# A nanobody against an Emticicia LytTR domain

The surface this nanobody covers consists of a short strand, neighbouring loops and parts of helices on a LytTR family DNA-binding domain from Emticicia.

Target: MEANLTIENTLVHVGGRKKLPTRNIINMDADENYTIITMNTGQKIIVATTLKKIEAKVTDFKNFVRVNKSTILNTDYARLHENTFVLPDKRVVEFSRRKWKKFQTTIAQQAS

Starting nanobody: EVQLAESGGGLVEPGGSLRLSCAASGRISSILNAGWGRQAPGKQRELVATIGLFGGTDYVDSVKGRFTISRDNAKNTVYLQMNSLKPEDTAVYYCNANIVLGSGRAEDSWGQGTQVTVSS

Predicted complex (target, then binder):
């Protein structure tokens, strides 16, 4: 039954009474006291919720990675190039040093 | 240097099945995202199936329910099981992978392609 969860649009509550399908989220960016959520349709959704609070809500979904203070991204849409992610719109997102080290540990565990 | 080697293509009648394989070789630490793209004559290459590091899959509507992508991380291999094949599935199929090298660098690679032809 757990494999069927990847077929459904599992919803995550992102604040402001909004629930979004996790598979359709490309990335989420901090903008002062707001978070800008970019969907795979190109739509941008702005919520009055901090990235830290959203991070806590997506922590159970392994495909989301907090890469730095400004950005959470969905690894299903991003390509790793050297130590940065490249998003579908060609934007380059750099890991903070601490987050890069954590991510390297994660991918080493998945390879074993 | 990483090489992606596709196999399993061929000629098949409509309704038939093929299983494509993509073996990654070289100094590879891990495969992150992988996928299969296809390019029919006169058309642009399109991704039809993707699989993430943590097993999340996605498919274009035209292949949903007929194609299944999977991966074997121990073998650095990605598979595409294609069932209920249709003439419109005729294309060169290319493996794509985002790979972390032994050096720790990541790169994005495409294979050379394998021909799939579905005709009566």
């Amino acid at each position: 039954m757990e494999a069927n969860l990847t077929i459904e649009n599992t919803l995550v509550h992102v604040g402001g009474r909004k629930k979004l399908p996790t598979r359709n989220i490309i990335n989420m960016d901090a903008d002062e006291n707001y978070t800008i959520i970019t969907m795979n349709t190109g739509q941008k959704i702005i919520v009055a919720t901090t990235l830290k609070k959203i991070e806590a809500k997506v922590t159970d979904f392994k495909n989301f990675v907090r890469v730095n203070k400004s950005t959470i991204l969905n690894t299903d849409y991003a390509r790793l190039h050297e130590n940065t992610f490249v998003l579908p719109d060609k934007r380059v997102v750099e890991f903070s040093r601490r987050k890069w080290k954590k991510f390297q540990t994660t991918i080493a565990q998945q390879a074993s | 240097e990483v090489q992606l080697a596709e196999s399993g293509g061929g000629l098949v009648e409509p309704g038939g099945s093929l299983r494509l394989s993509c073996a990654a070789s070289g100094r590879i630490s891990s495969i992150l995202n992988a996928g299969w793209g296809r390019q029919a004559p006169g058309k642009q290459r399109e991704l039809v199936a993707t699989i993430g590091l943590f097993g999340g899959t996605d498919y274009v509507d035209s292949v949903k329910g007929r194609f299944t992508i999977s991966r074997d991380n121990a073998k650095n291999t990605v598979y595409l099981q294609m069932n209920s094949l249709k003439p419109e599935d005729t294309a060169v199929y290319y493996c794509n992978a985002n790979i972390v090298l032994g050096s720790g660098r990541a790169e994005d690679s495409w294979g050379q392609g394998t021909q799939v032809t579905v005709s009566s």

All structures and outcomes here are computed, and none has been tested experimentally. Numbering runs sequentially along each chain, without an antibody scheme. Every substitution is made in the nanobody's baseline, the best design so far.

## Design 1: F54S

Q: In CDR2, Phe54 rests against target Lys62, Asn63 and Gln110. Which is predicted to bind more tightly, F54S or the baseline?

A: Neither, so the baseline stays. The pose shifts, and serine touches target Asn63 and hydrogen-bonds to Asp76, perhaps offsetting the lost ring.

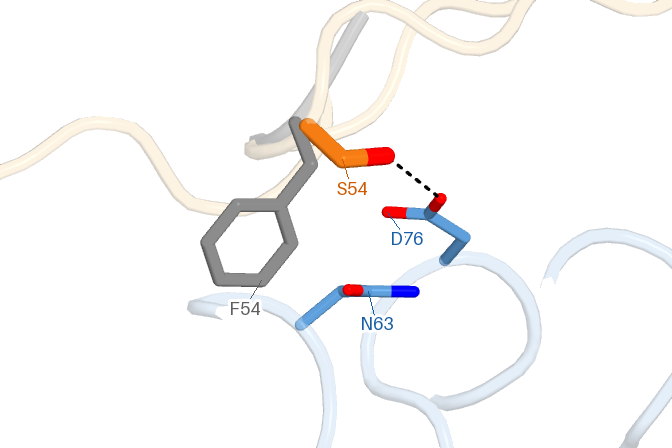
F54S near target Asn63 and Asp76, with the old binder overlaid on the new pose (old side chain gray, new orange, target blue). In every panel, a dashed line is a polar contact in that particular model; the description keeps to bonds found in a majority of the models.

## Design 2: N98D

Q: In CDR3, Asn98 contacts target Arg79 and Leu80, hydrogen-bonding to the latter's backbone. Is N98D a predicted gain, loss or neutral change?

A: A large loss, with no reliable pose. Aspartate lacks the amide's hydrogen-bond donor, which may matter here.

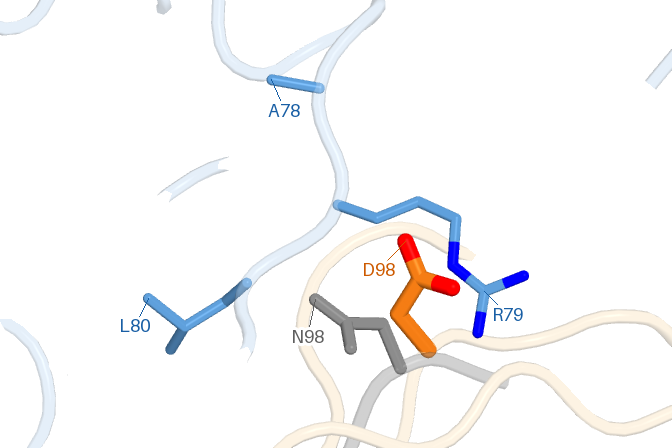
N98D beside target Ala78, Arg79 and Leu80.

## Design 3: F54W

Q: What is the expected effect of F54W, enlarging the ring that meets target Lys62, Asn63 and Gln110?

A: Essentially none. Tryptophan keeps those contacts, reaches target Thr106 and bonds to the Lys62 backbone. The binder's Ala106 loses its backbone bond to target Glu82, possibly cancelling any benefit.

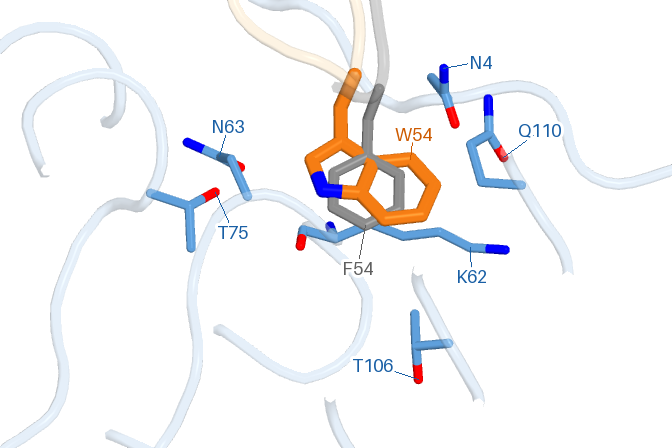
F54W among target Lys62, Asn63, Thr106 and Gln110.

## Design 4: D108I

Q: Asp108 in CDR3 forms a salt bridge with target Arg79. Does the prediction make D108I stronger, weaker or unchanged?

A: Much weaker, and the model cannot place it confidently. Isoleucine cannot pair with arginine's charge, suggesting that the bridge is an anchor.

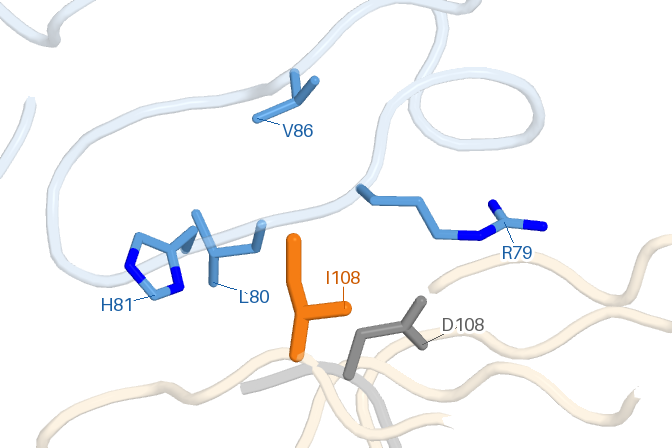
D108I near target Arg79, Leu80 and His81.

## Design 5: A106Y

Q: Ala106 in CDR3 lies against target Leu80 and His81 and shares a backbone hydrogen bond with Glu82. Does A106Y diminish predicted binding?

A: Yes. Tyrosine contacts target Leu80, Glu82 and Trp100, but the binder's Asn98 stops packing against target Arg79, and its Asp58 loses a salt bridge to target Arg23. Despite new contacts elsewhere, the bulk may unsettle the fit.

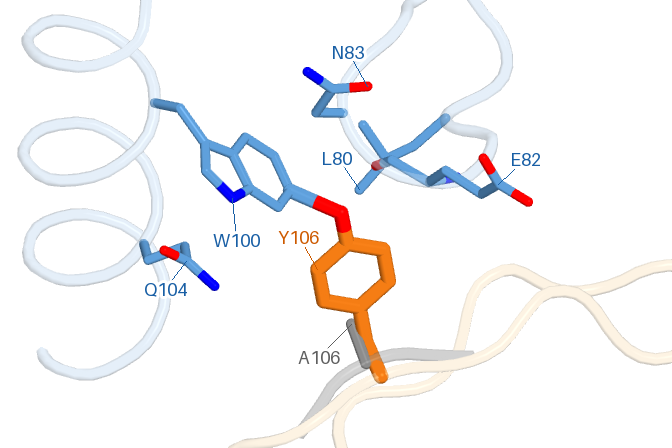
A106Y near target Leu80, Glu82 and Trp100, with the old binder overlaid on the new pose.

## Design 6: E107T

Q: Glu107 in CDR3 only grazes target Leu80. How does E107T compare with the baseline in predicted affinity?

A: It matches closely. Threonine makes no lasting contact, and the glutamate's charge seems dispensable.

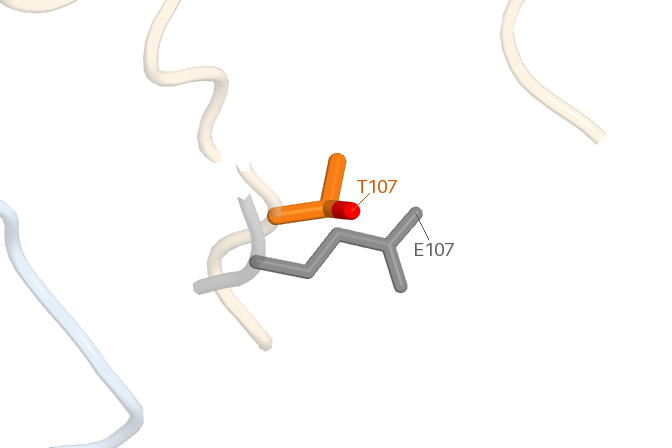
E107T, with no target residue close enough to draw.

## Design 7: N98L

Q: N98L replaces the amide bonded to the backbone of target Leu80. Does the variant or the baseline bind more tightly in the model?

A: The baseline, by far; the variant finds no dependable pose. Leucine is similar in size but cannot form that side-chain bond.

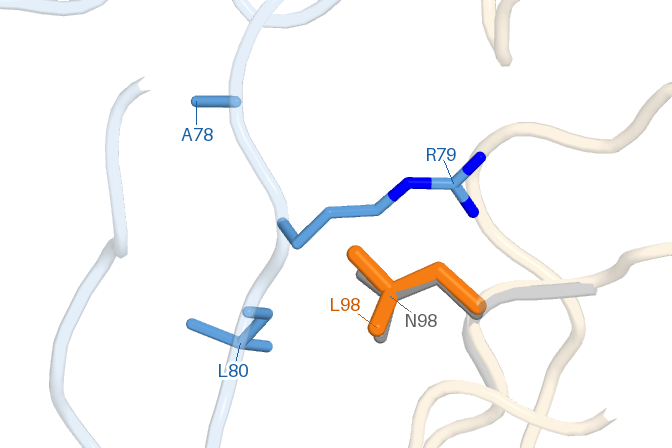
N98L overlaid on the earlier pose, near target Arg79 and Leu80.

## Design 8: N98Y

Q: N98Y puts a ring where asparagine meets target Arg79 and Leu80. Is the prediction gain, loss or neutral?

A: A heavy loss, with placement uncertain. Tyrosine's hydroxyl probably lies too far out to replace the amide.

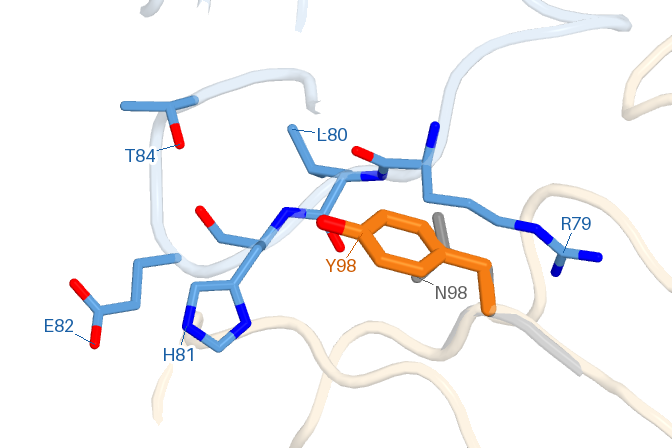
N98Y overlaid on the earlier pose, along target Arg79 to Glu82.

## Design 9: N98S

Q: What should we expect from N98S, which shortens the side chain bonded to target Leu80?

A: Sharply reduced predicted binding, without a trustworthy pose. Serine is polar but may not reach. Together, the replacements suggest that both asparagine's length and its amide matter.

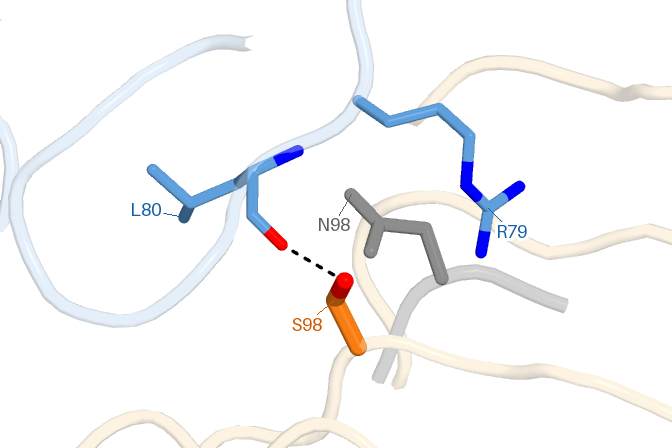
N98S beside target Arg79 and Leu80.

## Design 10: S29R

Q: Ser29 in CDR1 brushes target Ala111. Is S29R modelled as stronger, weaker or unchanged?

A: Unchanged. Arginine also just skims that alanine, apparently finding no partner for its charge.

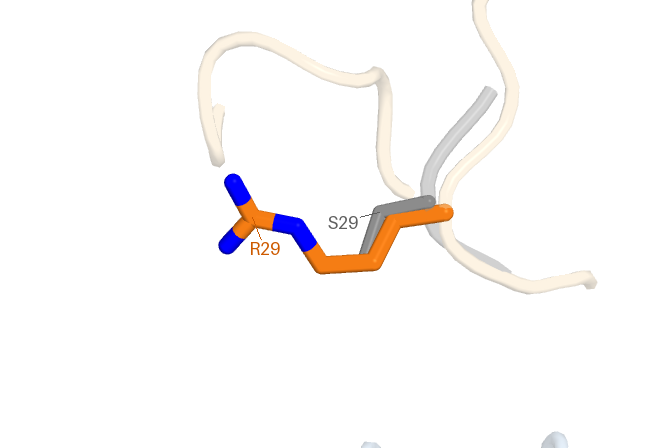
S29R, with no target residue near enough to show.

## Design 11: N33W

Q: Asn33 in CDR1 hydrogen-bonds to the backbone of target Thr75 and Ala78. Is predicted binding diminished by N33W?

A: Yes. Tryptophan gives up both bonds and leans only on target Arg79, while the binder's Asp58 loses its bridge to target Arg23. The ring may be too large to settle here.

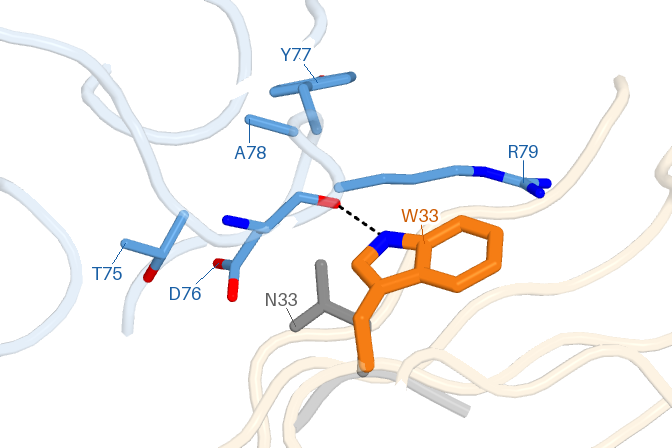
N33W beside target Thr75 through Arg79.

## Design 12: S30I

Q: Ser30 in CDR1 makes only glancing contact with target Ile107 and Ala111. How does S30I compare in predicted affinity?

A: It outperforms the baseline and is carried forward. Isoleucine sits against target Gln110 and Ala111, plausibly burying more nonpolar helix surface. The gain comes despite losing the bridge to target Arg23 and the backbone bond to target Glu82.

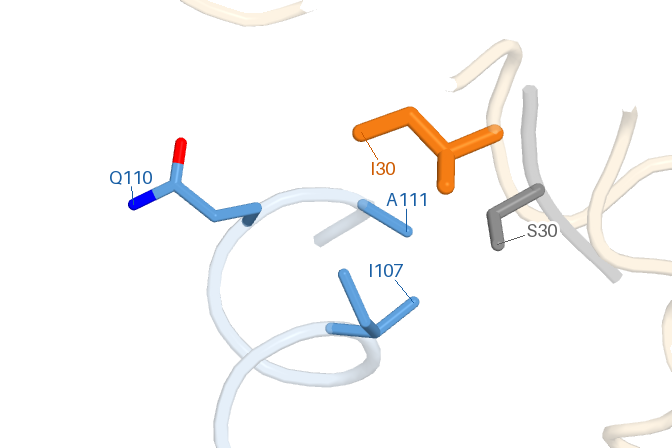
S30I near target Ile107, Gln110 and Ala111.

## Design 13: A106S

Q: The binder's Ala106 now touches only target Leu80. Which has tighter predicted binding, A106S or the baseline?

A: A106S, which joins S30I in the baseline. Serine keeps that contact and hydrogen-bonds to the backbone of target Leu80 and Glu82. A small hydroxyl seems to suit this strand better than tyrosine's bulk.

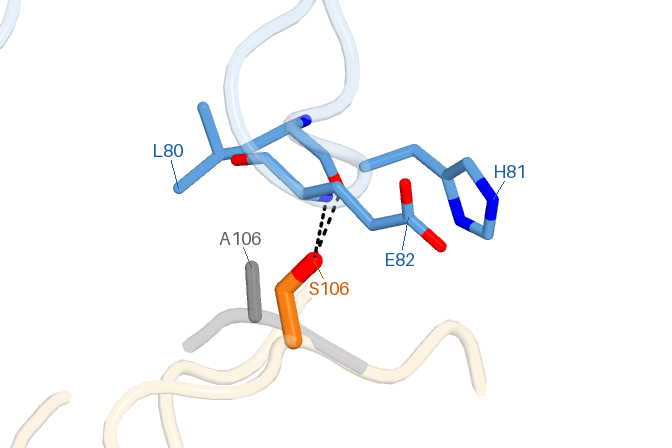
A106S beside target Leu80, His81 and Glu82.

## Design 14: E107Y

Q: The binder's Glu107 now has no persistent target contact. Does E107Y count as a predicted gain, loss or neutral change?

A: A loss. Tyrosine makes no lasting contact either, so the contacts leave this unexplained.

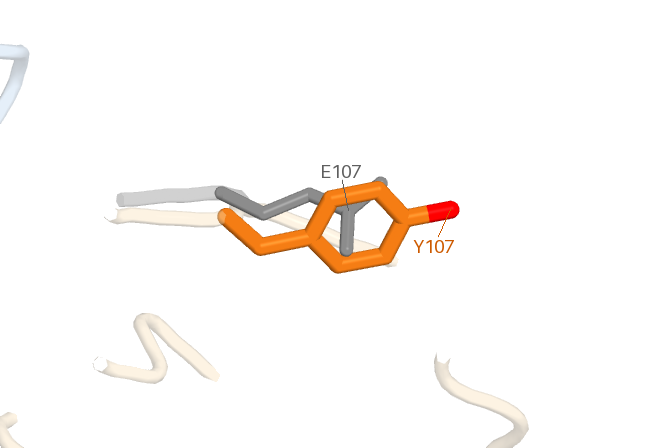
E107Y, with no target residue within drawing range.

## Design 15: L101Y

Q: Leu101 in CDR3 has no consistent contact with the target. What effect is L101Y expected to have?

A: Little or none, so leucine stays. Tyrosine does not engage the target either, although the binder's Asn33 switches a backbone partner from target Thr75 to Asp76.

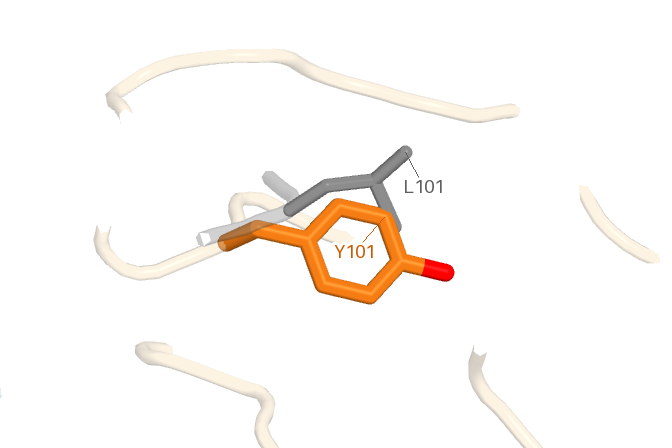
L101Y, with no target residue close enough to appear.

## Design 16: N33I

Q: N33I removes the amide bonded to the backbone of target Thr75 and Ala78. Is the predicted binder stronger, weaker or unchanged?

A: Stronger, and N33I enters the baseline. Isoleucine nestles against target Asp76, Tyr77, Ala78 and Arg79. Close packing apparently outweighs the lost bonds when the side chain is compact, as tryptophan is not.

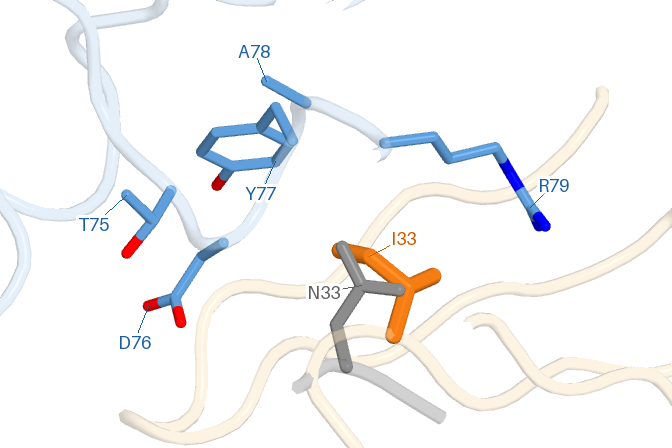
N33I alongside target Thr75 through Arg79.

## Design 17: S29N

Q: The binder's Ser29 only just reaches target Ala111. Does S29N diminish predicted binding?

A: No, it is about equal, and serine stays. Asparagine contacts the alanine more fully, but this peripheral position seems to contribute little.

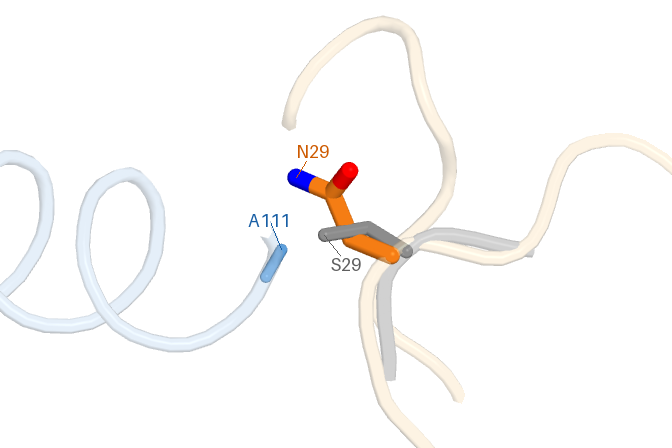
S29N next to target Ala111.

## Design 18: G52A

Q: Gly52 in CDR2 lightly touches target Asp76. How does the predicted affinity of G52A compare with the baseline's?

A: It falls short. Alanine presses on target Asp76, which loses its contact with the binder's Ile33 and its bonds to the backbone of Leu53 and Phe54. The methyl probably crowds this spot, and a new bond to target Arg23 does not compensate.

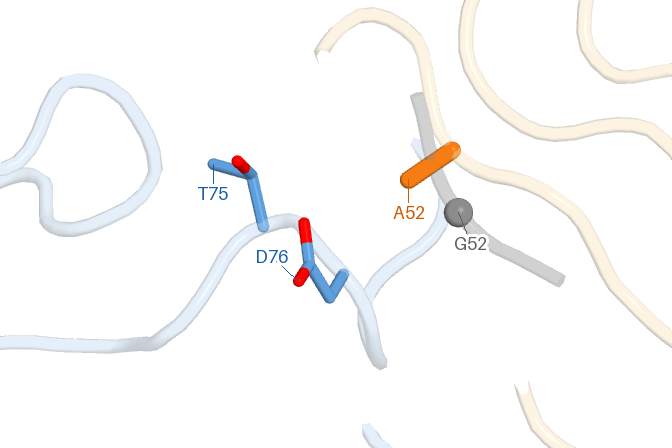
G52A near target Thr75 and Asp76.

## What this target wants

The best design combines S30I, N33I and A106S. It has a confidently modelled interface and is predicted to bind far better than the starting nanobody.

Final nanobody: EVQLAESGGGLVEPGGSLRLSCAASGRISIILIAGWGRQAPGKQRELVATIGLFGGTDYVDSVKGRFTISRDNAKNTVYLQMNSLKPEDTAVYYCNANIVLGSGRSEDSWGQGTQVTVSS

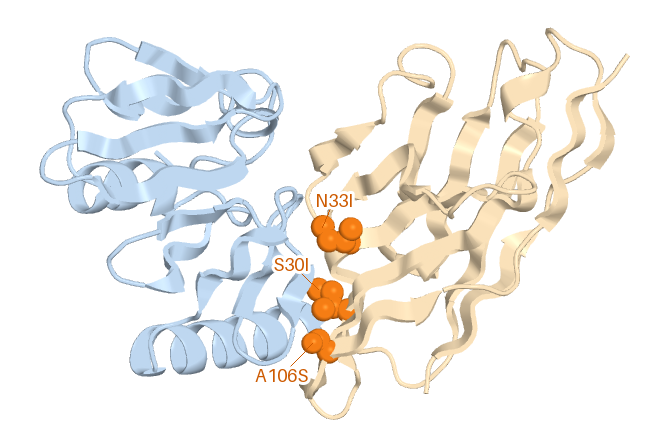
The final complex, with the target pale blue, the binder pale orange and changed side chains as orange spheres.

At the target's strand, the predictions favor precise polar contacts from CDR3: Asn98 and a small Ser106 bonding to the backbone of target Leu80, and Asp108 pairing with target Arg79. The binder's Asn96 also bonds to that arginine, though it was never varied.

In CDR1, they favor medium-sized hydrophobic side chains, with Ile30 against the target helix at Gln110 and Ile33 along target Asp76 to Arg79. In CDR2, Gly52 appears to leave room for backbone bonds to target Asp76.

Binder positions 29, 54 and 101 tolerate the substitutions tried without predicted gain, and the salt bridge to target Arg23 looks expendable. The predictions argue against replacing Asn98, losing the charge of Asp108, enlarging Gly52, or placing large aromatic rings at binder positions 33, 106 and 107.